Designing a nanobody against a Parcubacteria general stress protein

The target is a general stress protein from the Parcubacteria group, possibly a single domain of it: MSLFKKTTHLSEILEKSENNTVTIFKYSDDCNTSSKLADDIENKIRERKINPVIYMVTVQTEPVLSKKIEEWFQIKHETPQIIQIQNGKVIYTAHHKEIYVEKFLI

The starting nanobody, numbered sequentially along its chain: QVQLVESGGGLVQPGRSLRLSCAASGYTISNSIMAWYRQAPGKQRELVASILKSGTTNYADSVKGRFTISRDNGKNTVYLQMNSLKPEDTAVYYCNVLSEDYWGQGTQVTVSS

The predicted pose of the binder on its target:
Amino acid sequence: MSLFKKTTHLSEILEKSENNTVTIFKYSDDCNTSSKLADDIENKIRERKINPVIYMVTVQTEPVLSKKIEEWFQIKHETPQIIQIQNGKVIYTAHHKEIYVEKFLI
Amino acid sequence: QVQLVESGGGLVQPGRSLRLSCAASGYTISNSIMAWYRQAPGKQRELVASILKSGTTNYADSVKGRFTISRDNGKNTVYLQMNSLKPEDTAVYYCNVLSEDYWGQGTQVTVSS
């Protein structure tokens, strides 16, 4: 079972955020840093036995969703990038070296 | 088919108010997240306000405390109440259905002395 959810609809992500803390993980197939972050997240989830709601948005396979996220939240697109939301509102965001798994996996 | 018709725009002095309406036909607005965008000349369009299916609202920082989005499901209409208008609010305002990416033709708001 994948620890990361996939969707093509920003509305699904926003609606899920009304009852959950939802994490958007922008990912690139061509980015070693994205792959390492995915591994770190999976290891931390298993280690802590938590069940966070994480949507992986892969730039290569979901470019329209990736663009909609950038336009909706007004956060410049990056990979790897974390955007965490509650009730449709951003509560945490970071990209590249600023990402600390401990800050958003609680 | 689906039509979104914005109205209520106009020319007003700074500090005044306007109420924009977006009447939908061919689509039931309670089934989607609705948004207002604006685009000033020479600028990229920007999200101004949104309302989720549950009624939860969100606003751009530039309009928080001044603008209010609301929805009347019985009239199938979304509103944007714009108070304390500033010259920088001058733009064409568009109504948008997020899930279907439907757009109206827009209504002009001009804030000038």

Every structure and binding outcome here comes from computation, not experiment.

1. The binder's L52, in CDR2, rests against E18 on a target helix. Which way does L52→F move binding? Upward: predicted binding improves. F52 reaches the target's L14 as well as E18, and the binder's L98 picks up target L10. The larger ring probably covers more of the helix's nonpolar surface. This design becomes the parent sequence.

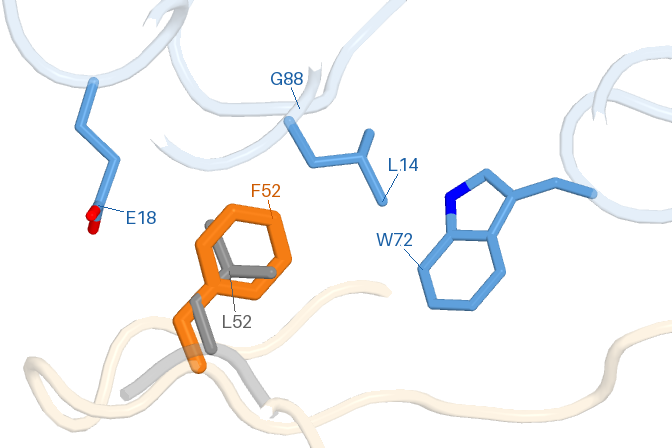
L52→F beside target L14, E18, W72 and G88, with the old side chain gray, the new one orange and target residues blue. Only one of the repeated predictions is pictured each time, with dashes for its possible hydrogen bonds; some don't hold up in repeat predictions, and the text doesn't count them.

2. In CDR1, I33 lies against the target's S11, L14, E15 and W72. Is I33→E a good idea or a bad one? A bad one: predicted binding drops sharply. No reliable pose emerges, plausibly because a negative charge suits neither the oily L14 and W72 nor the acidic E15. The parent sequence stays.

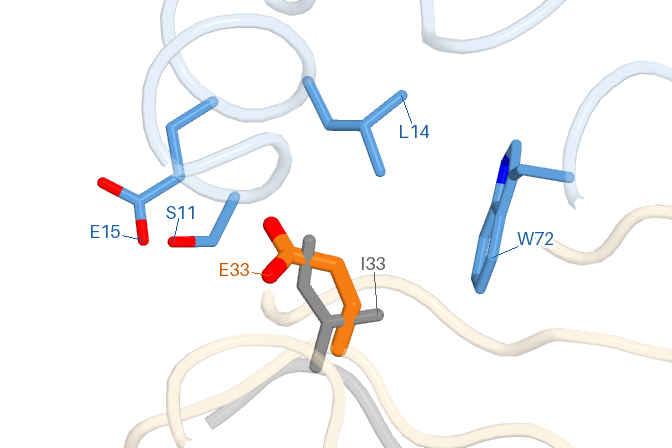
I33→E with target S11, L14, E15 and W72.

3. L98, in CDR3, touches target L10, S11 and W72, sharing the last two with the binder's I33. What follows from pairing I33→V with L98→I? Predicted binding becomes much weaker, and the model cannot place the binder with confidence. Both swaps keep nonpolar character, so size and branching may matter here, though neither can be blamed alone. Both are dropped.

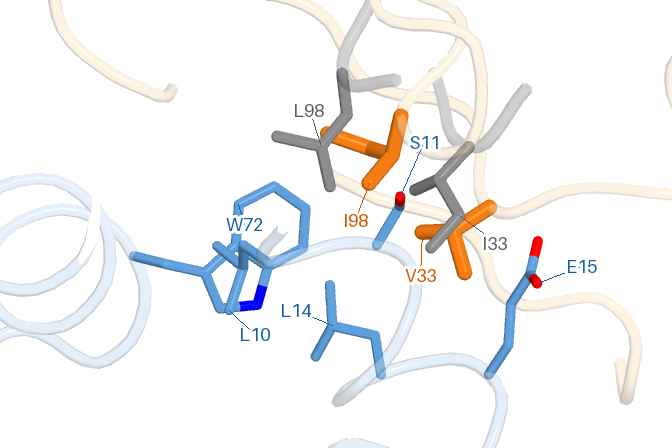
I33→V and L98→I near target L10, S11, L14, E15 and W72.

4. In CDR2, K53 forms a salt bridge with target E15, while T56 just grazes target E18. Do K53→R and T56→A together undermine what the parent sequence does well? Yes, severely, by prediction. The pose becomes uncertain. Arginine keeps the charge but may fit poorly, and alanine removes a hydroxyl near E18; either could be responsible. Neither swap is kept.

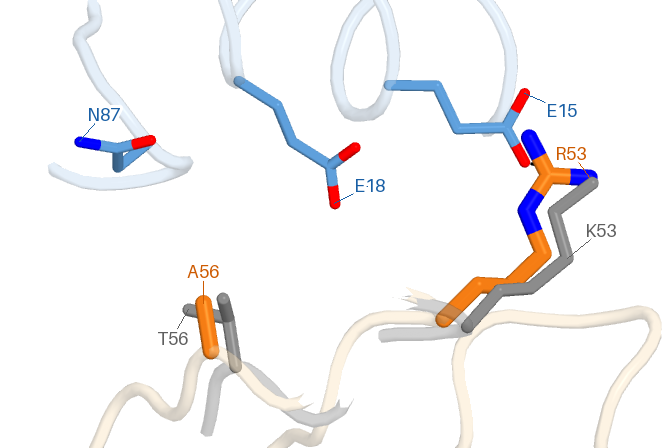
K53→R and T56→A with target E15, E18 and N87.

5. The binder's L98 sits against target L10, S11 and W72. Does L98→M improve complementarity? No, predicted binding worsens. M98 touches the same three residues, but target W72 loses contact with the binder's I33 and gains it with Y37. The flexible methionine seems to rearrange the packing around the tryptophan. Leucine stays.

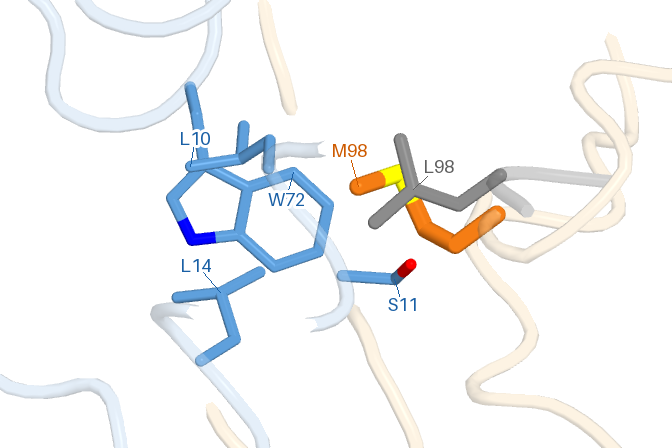
L98→M among target L10, S11, L14 and W72.

6. The binder's F52 covers target L14 and E18, and its L98 meets target L10, S11 and W72. Does combining F52→R with L98→V compromise recognition? Yes, predicted recognition suffers badly. R52 makes a salt bridge with E18 and hydrogen bonds to target N87, including its backbone, but leaves L14. V98 misses L10, and the binder's S54 loses its hydrogen bond to E18. The new polar contacts apparently cannot repay these losses, and the pair is discarded.

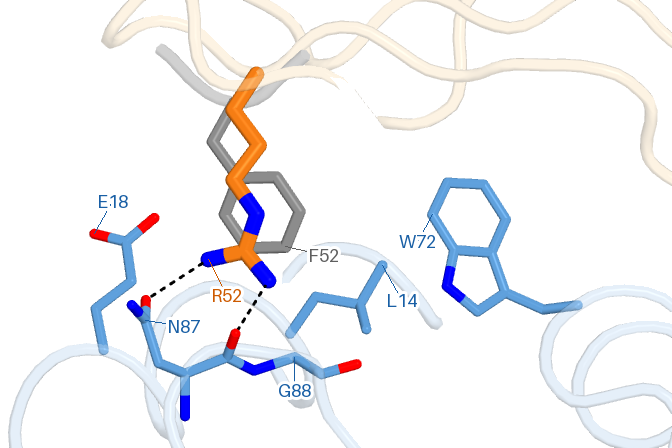
F52→R with target L14, E18, W72, N87 and G88.

7. S99, in CDR3, only brushes the target's H9 and S11. In which direction does S99→D shift binding? Predicted binding improves. D99 settles against both residues and hydrogen bonds to the side chain and backbone of S11, while the binder's F52 gains target G88. A carboxylate is well suited to the exposed backbone NH groups at the start of a helix, which may explain the gain. This is the new parent sequence.

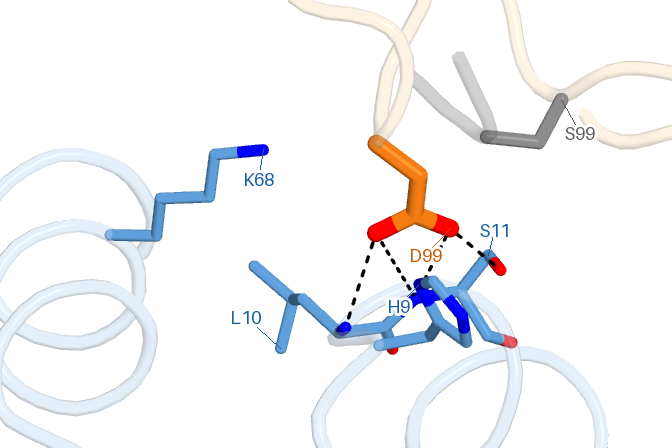
S99→D near target H9, L10, S11 and K68.

8. The binder's I33 contacts target S11, L14, E15 and W72. Is I33→M a good move or a bad one? A bad one, with a steep fall in predicted affinity. M33 touches all the same residues, so the contacts do not explain the result. Isoleucine's compact, branched shape may simply fit better, and it is retained.

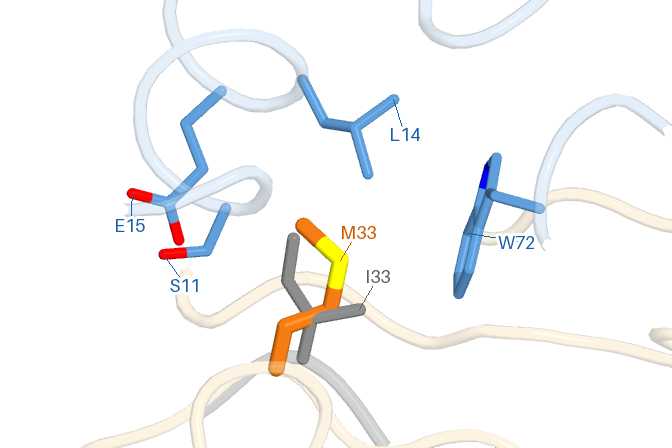
I33→M with target S11, L14, E15 and W72.

9. N58, in CDR2, leans on K89 in a target strand, and the binder's D99 touches target H9 and bonds to S11. What consequence do N58→Q and D99→H have together? Binding is predicted to weaken. Q58 trades K89 for a hydrogen bond to the backbone of target N87. H99 contacts H9, bonds to it through backbone and still bonds to S11, but the link to the S11 backbone is gone, as is the binder's F52 contact with target G88. Either swap could be the cause, and the parent sequence stands.

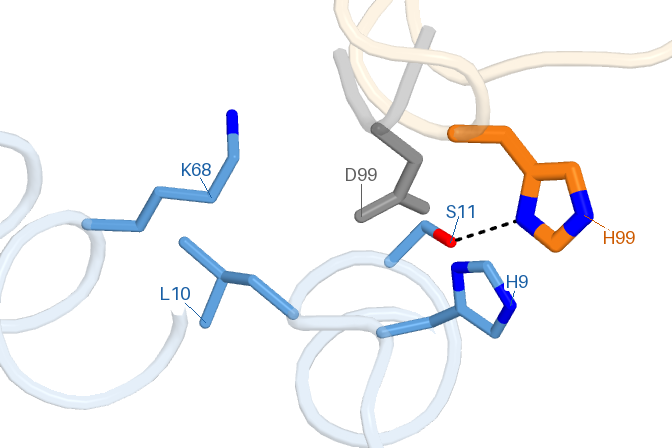
D99→H beside target H9, L10, S11 and K68.

10. N31, in CDR1, has no lasting contact with the target. Does N31→S undercut the parent sequence? No, it roughly keeps pace in predicted binding. S31 is also out of contact, which probably explains the tolerance. A salt bridge between the binder's R45 and target E71 disappears at no evident cost. The swap is not carried forward.

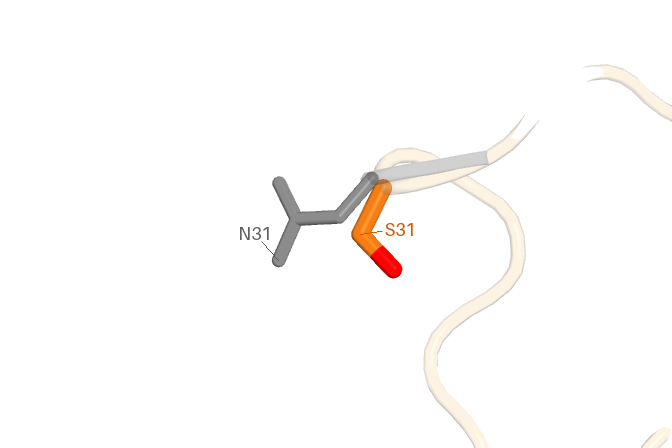
N31→S, with no target residue close enough to be drawn.

11. The binder's K53 pairs its charge with target E15. Does K53→Y make the surfaces more complementary? No, predicted binding is far worse. The model finds no dependable pose. Tyrosine cannot form the salt bridge and adds a bulky ring, and either change could unsettle the site. Lysine remains.

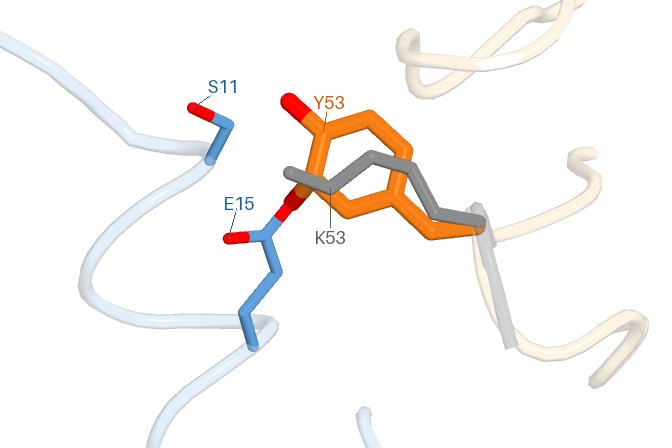
K53→Y with target S11 and E15.

12. Y59, in CDR2, makes no consistent contact with the target. Does Y59→D impair recognition? No, predicted recognition is essentially unaffected. D59 makes none either, so this side chain seems to matter little to the interface. The parent sequence is unchanged.

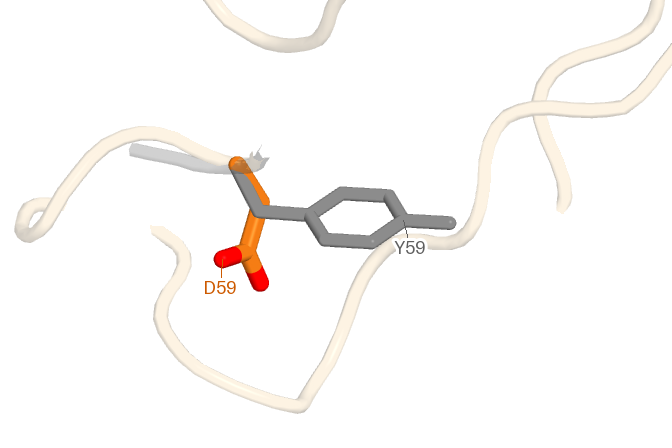
Y59→D, with no target residue near enough to show.

13. The binder's I33 nestles among target S11, L14, E15 and W72, and its K53 bridges to E15. Which way does binding go with I33→W plus K53→R? Predicted binding deteriorates greatly, and no convincing pose is found. Tryptophan may be too large for the space. Arginine at 53 has now appeared in two poorly predicted designs, but never alone, so its role is unresolved. Both swaps are set aside.

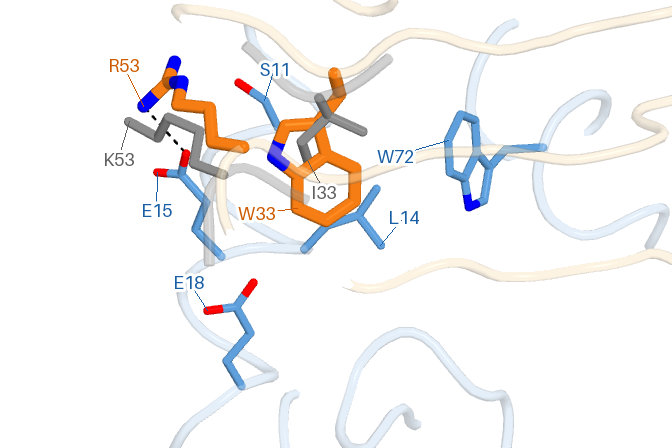
I33→W and K53→R with target S11, L14, E15, E18 and W72.

14. In the parent sequence, the binder's T56 hydrogen bonds to target E18, and its N58 touches target K89. Are T56→L and N58→T together a good idea or a bad one? A good one: predicted affinity rises. L56 gives up the hydrogen bond and lies against E18 and target N87, while T58 keeps K89. Broader packing may outweigh the lost bond, but the credit cannot be divided between the swaps. Both enter the parent sequence.

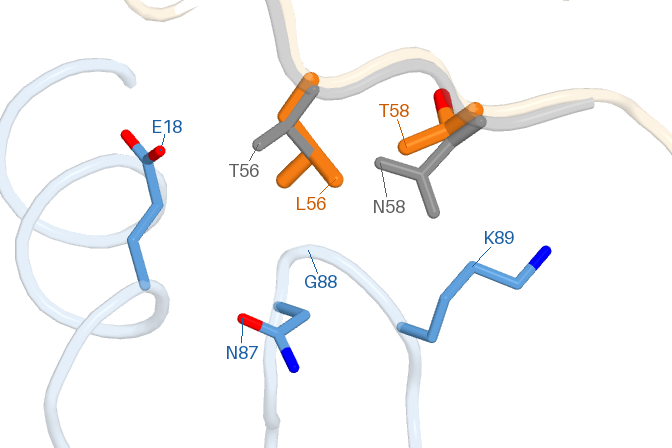
T56→L and N58→T beside target E18, N87, G88 and K89.

15. The binder's F52 now spans target L14, E18 and G88. What does F52→N do to binding? Modelled binding becomes much weaker. N52 holds no stable contact, and the binder's I33, A35 and S54 lose their contacts with target L14, W72 and E18, respectively. New hydrogen bonds join the binder's N96 and E100 backbone to target K68, and D99 to the backbone of target L10. Without the ring the binder appears to shift, and these bonds do not compensate. Phenylalanine stays.

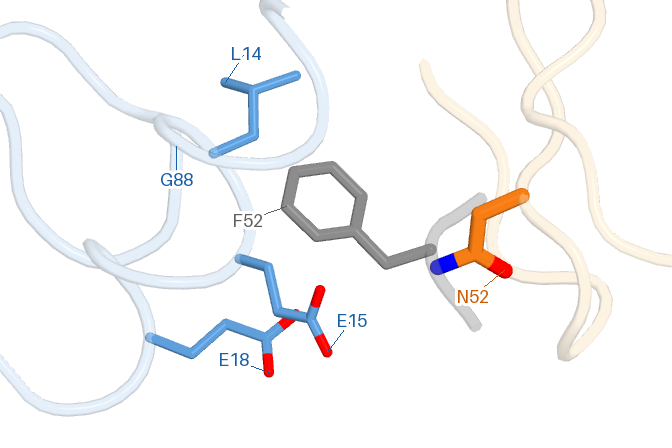
F52→N with target L14, E15, E18 and G88.

16. S50, in CDR2, sits against target W72. Does S50→A undermine the parent sequence's hold on the target? No, predicted binding is about level. A50 still touches W72, suggesting that the hydroxyl is dispensable. The binder's D99 gains a hydrogen bond to the backbone of target L10, while its L98 loses a backbone bond to target K68. The swap is not adopted.

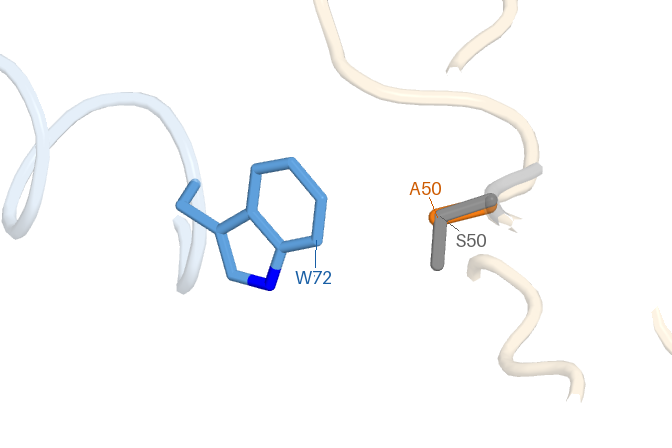
S50→A against target W72.

17. The binder's F52 rests on target L14, E18 and G88. Does F52→I improve the fit? No, predicted binding worsens greatly. I52 keeps only E18, and the binder's L56 loses that residue, although K53 gains packing against target E15. Like leucine, isoleucine misses L14, so nonpolar character seems insufficient without the ring's reach. The parent sequence stands.

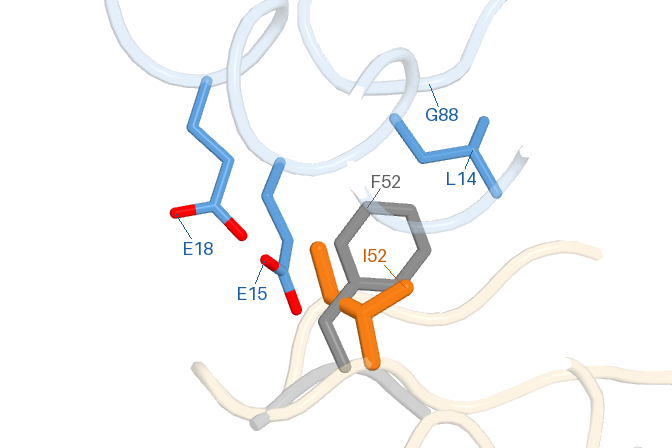
F52→I with target L14, E15, E18 and G88.

Design 14 is the best overall, carrying L52→F, T56→L, N58→T and S99→D. Its interface is modelled with confidence, and its predicted binding is far better than the starting nanobody's.

Its sequence is: QVQLVESGGGLVQPGRSLRLSCAASGYTISNSIMAWYRQAPGKQRELVASIFKSGLTTYADSVKGRFTISRDNGKNTVYLQMNSLKPEDTAVYYCNVLDEDYWGQGTQVTVSS

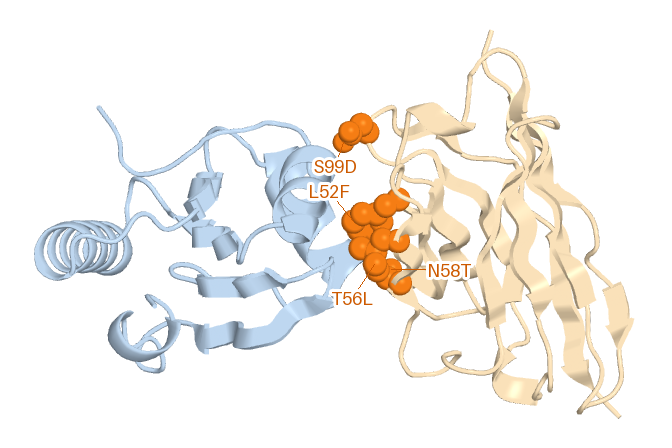
The final complex, with the target pale blue, the binder pale orange and the side chains that differ from the start as orange spheres.

The predictions favor a closely fitted nonpolar core over the target's L10, L14 and W72. On the binder, that means isoleucine at 33, leucine at 98 and phenylalanine at 52, whose ring reaches from L14 to E18 and G88. The binder's A35, L47 and a small residue at 50, serine or alanine, complete the packing around W72.

Around that core, the predictions favor lysine at binder position 53 for target E15, and aspartate at 99 for the side chain and backbone of target S11. Leucine at 56 and threonine at 58 are favored as a pair, covering target E18, N87 and K89. The binder's S54 bonds to E18, and its Y37 and R45 meet target E71, though these positions were never varied. Binder positions 31 and 59 each tolerated the swap tried.

The predictions argue against a negative charge at 33, methionine at 33 or 98, tyrosine at 53, and smaller side chains at 52. They also discourage giving up core packing for extra polar contacts, since designs that made that trade fared much worse.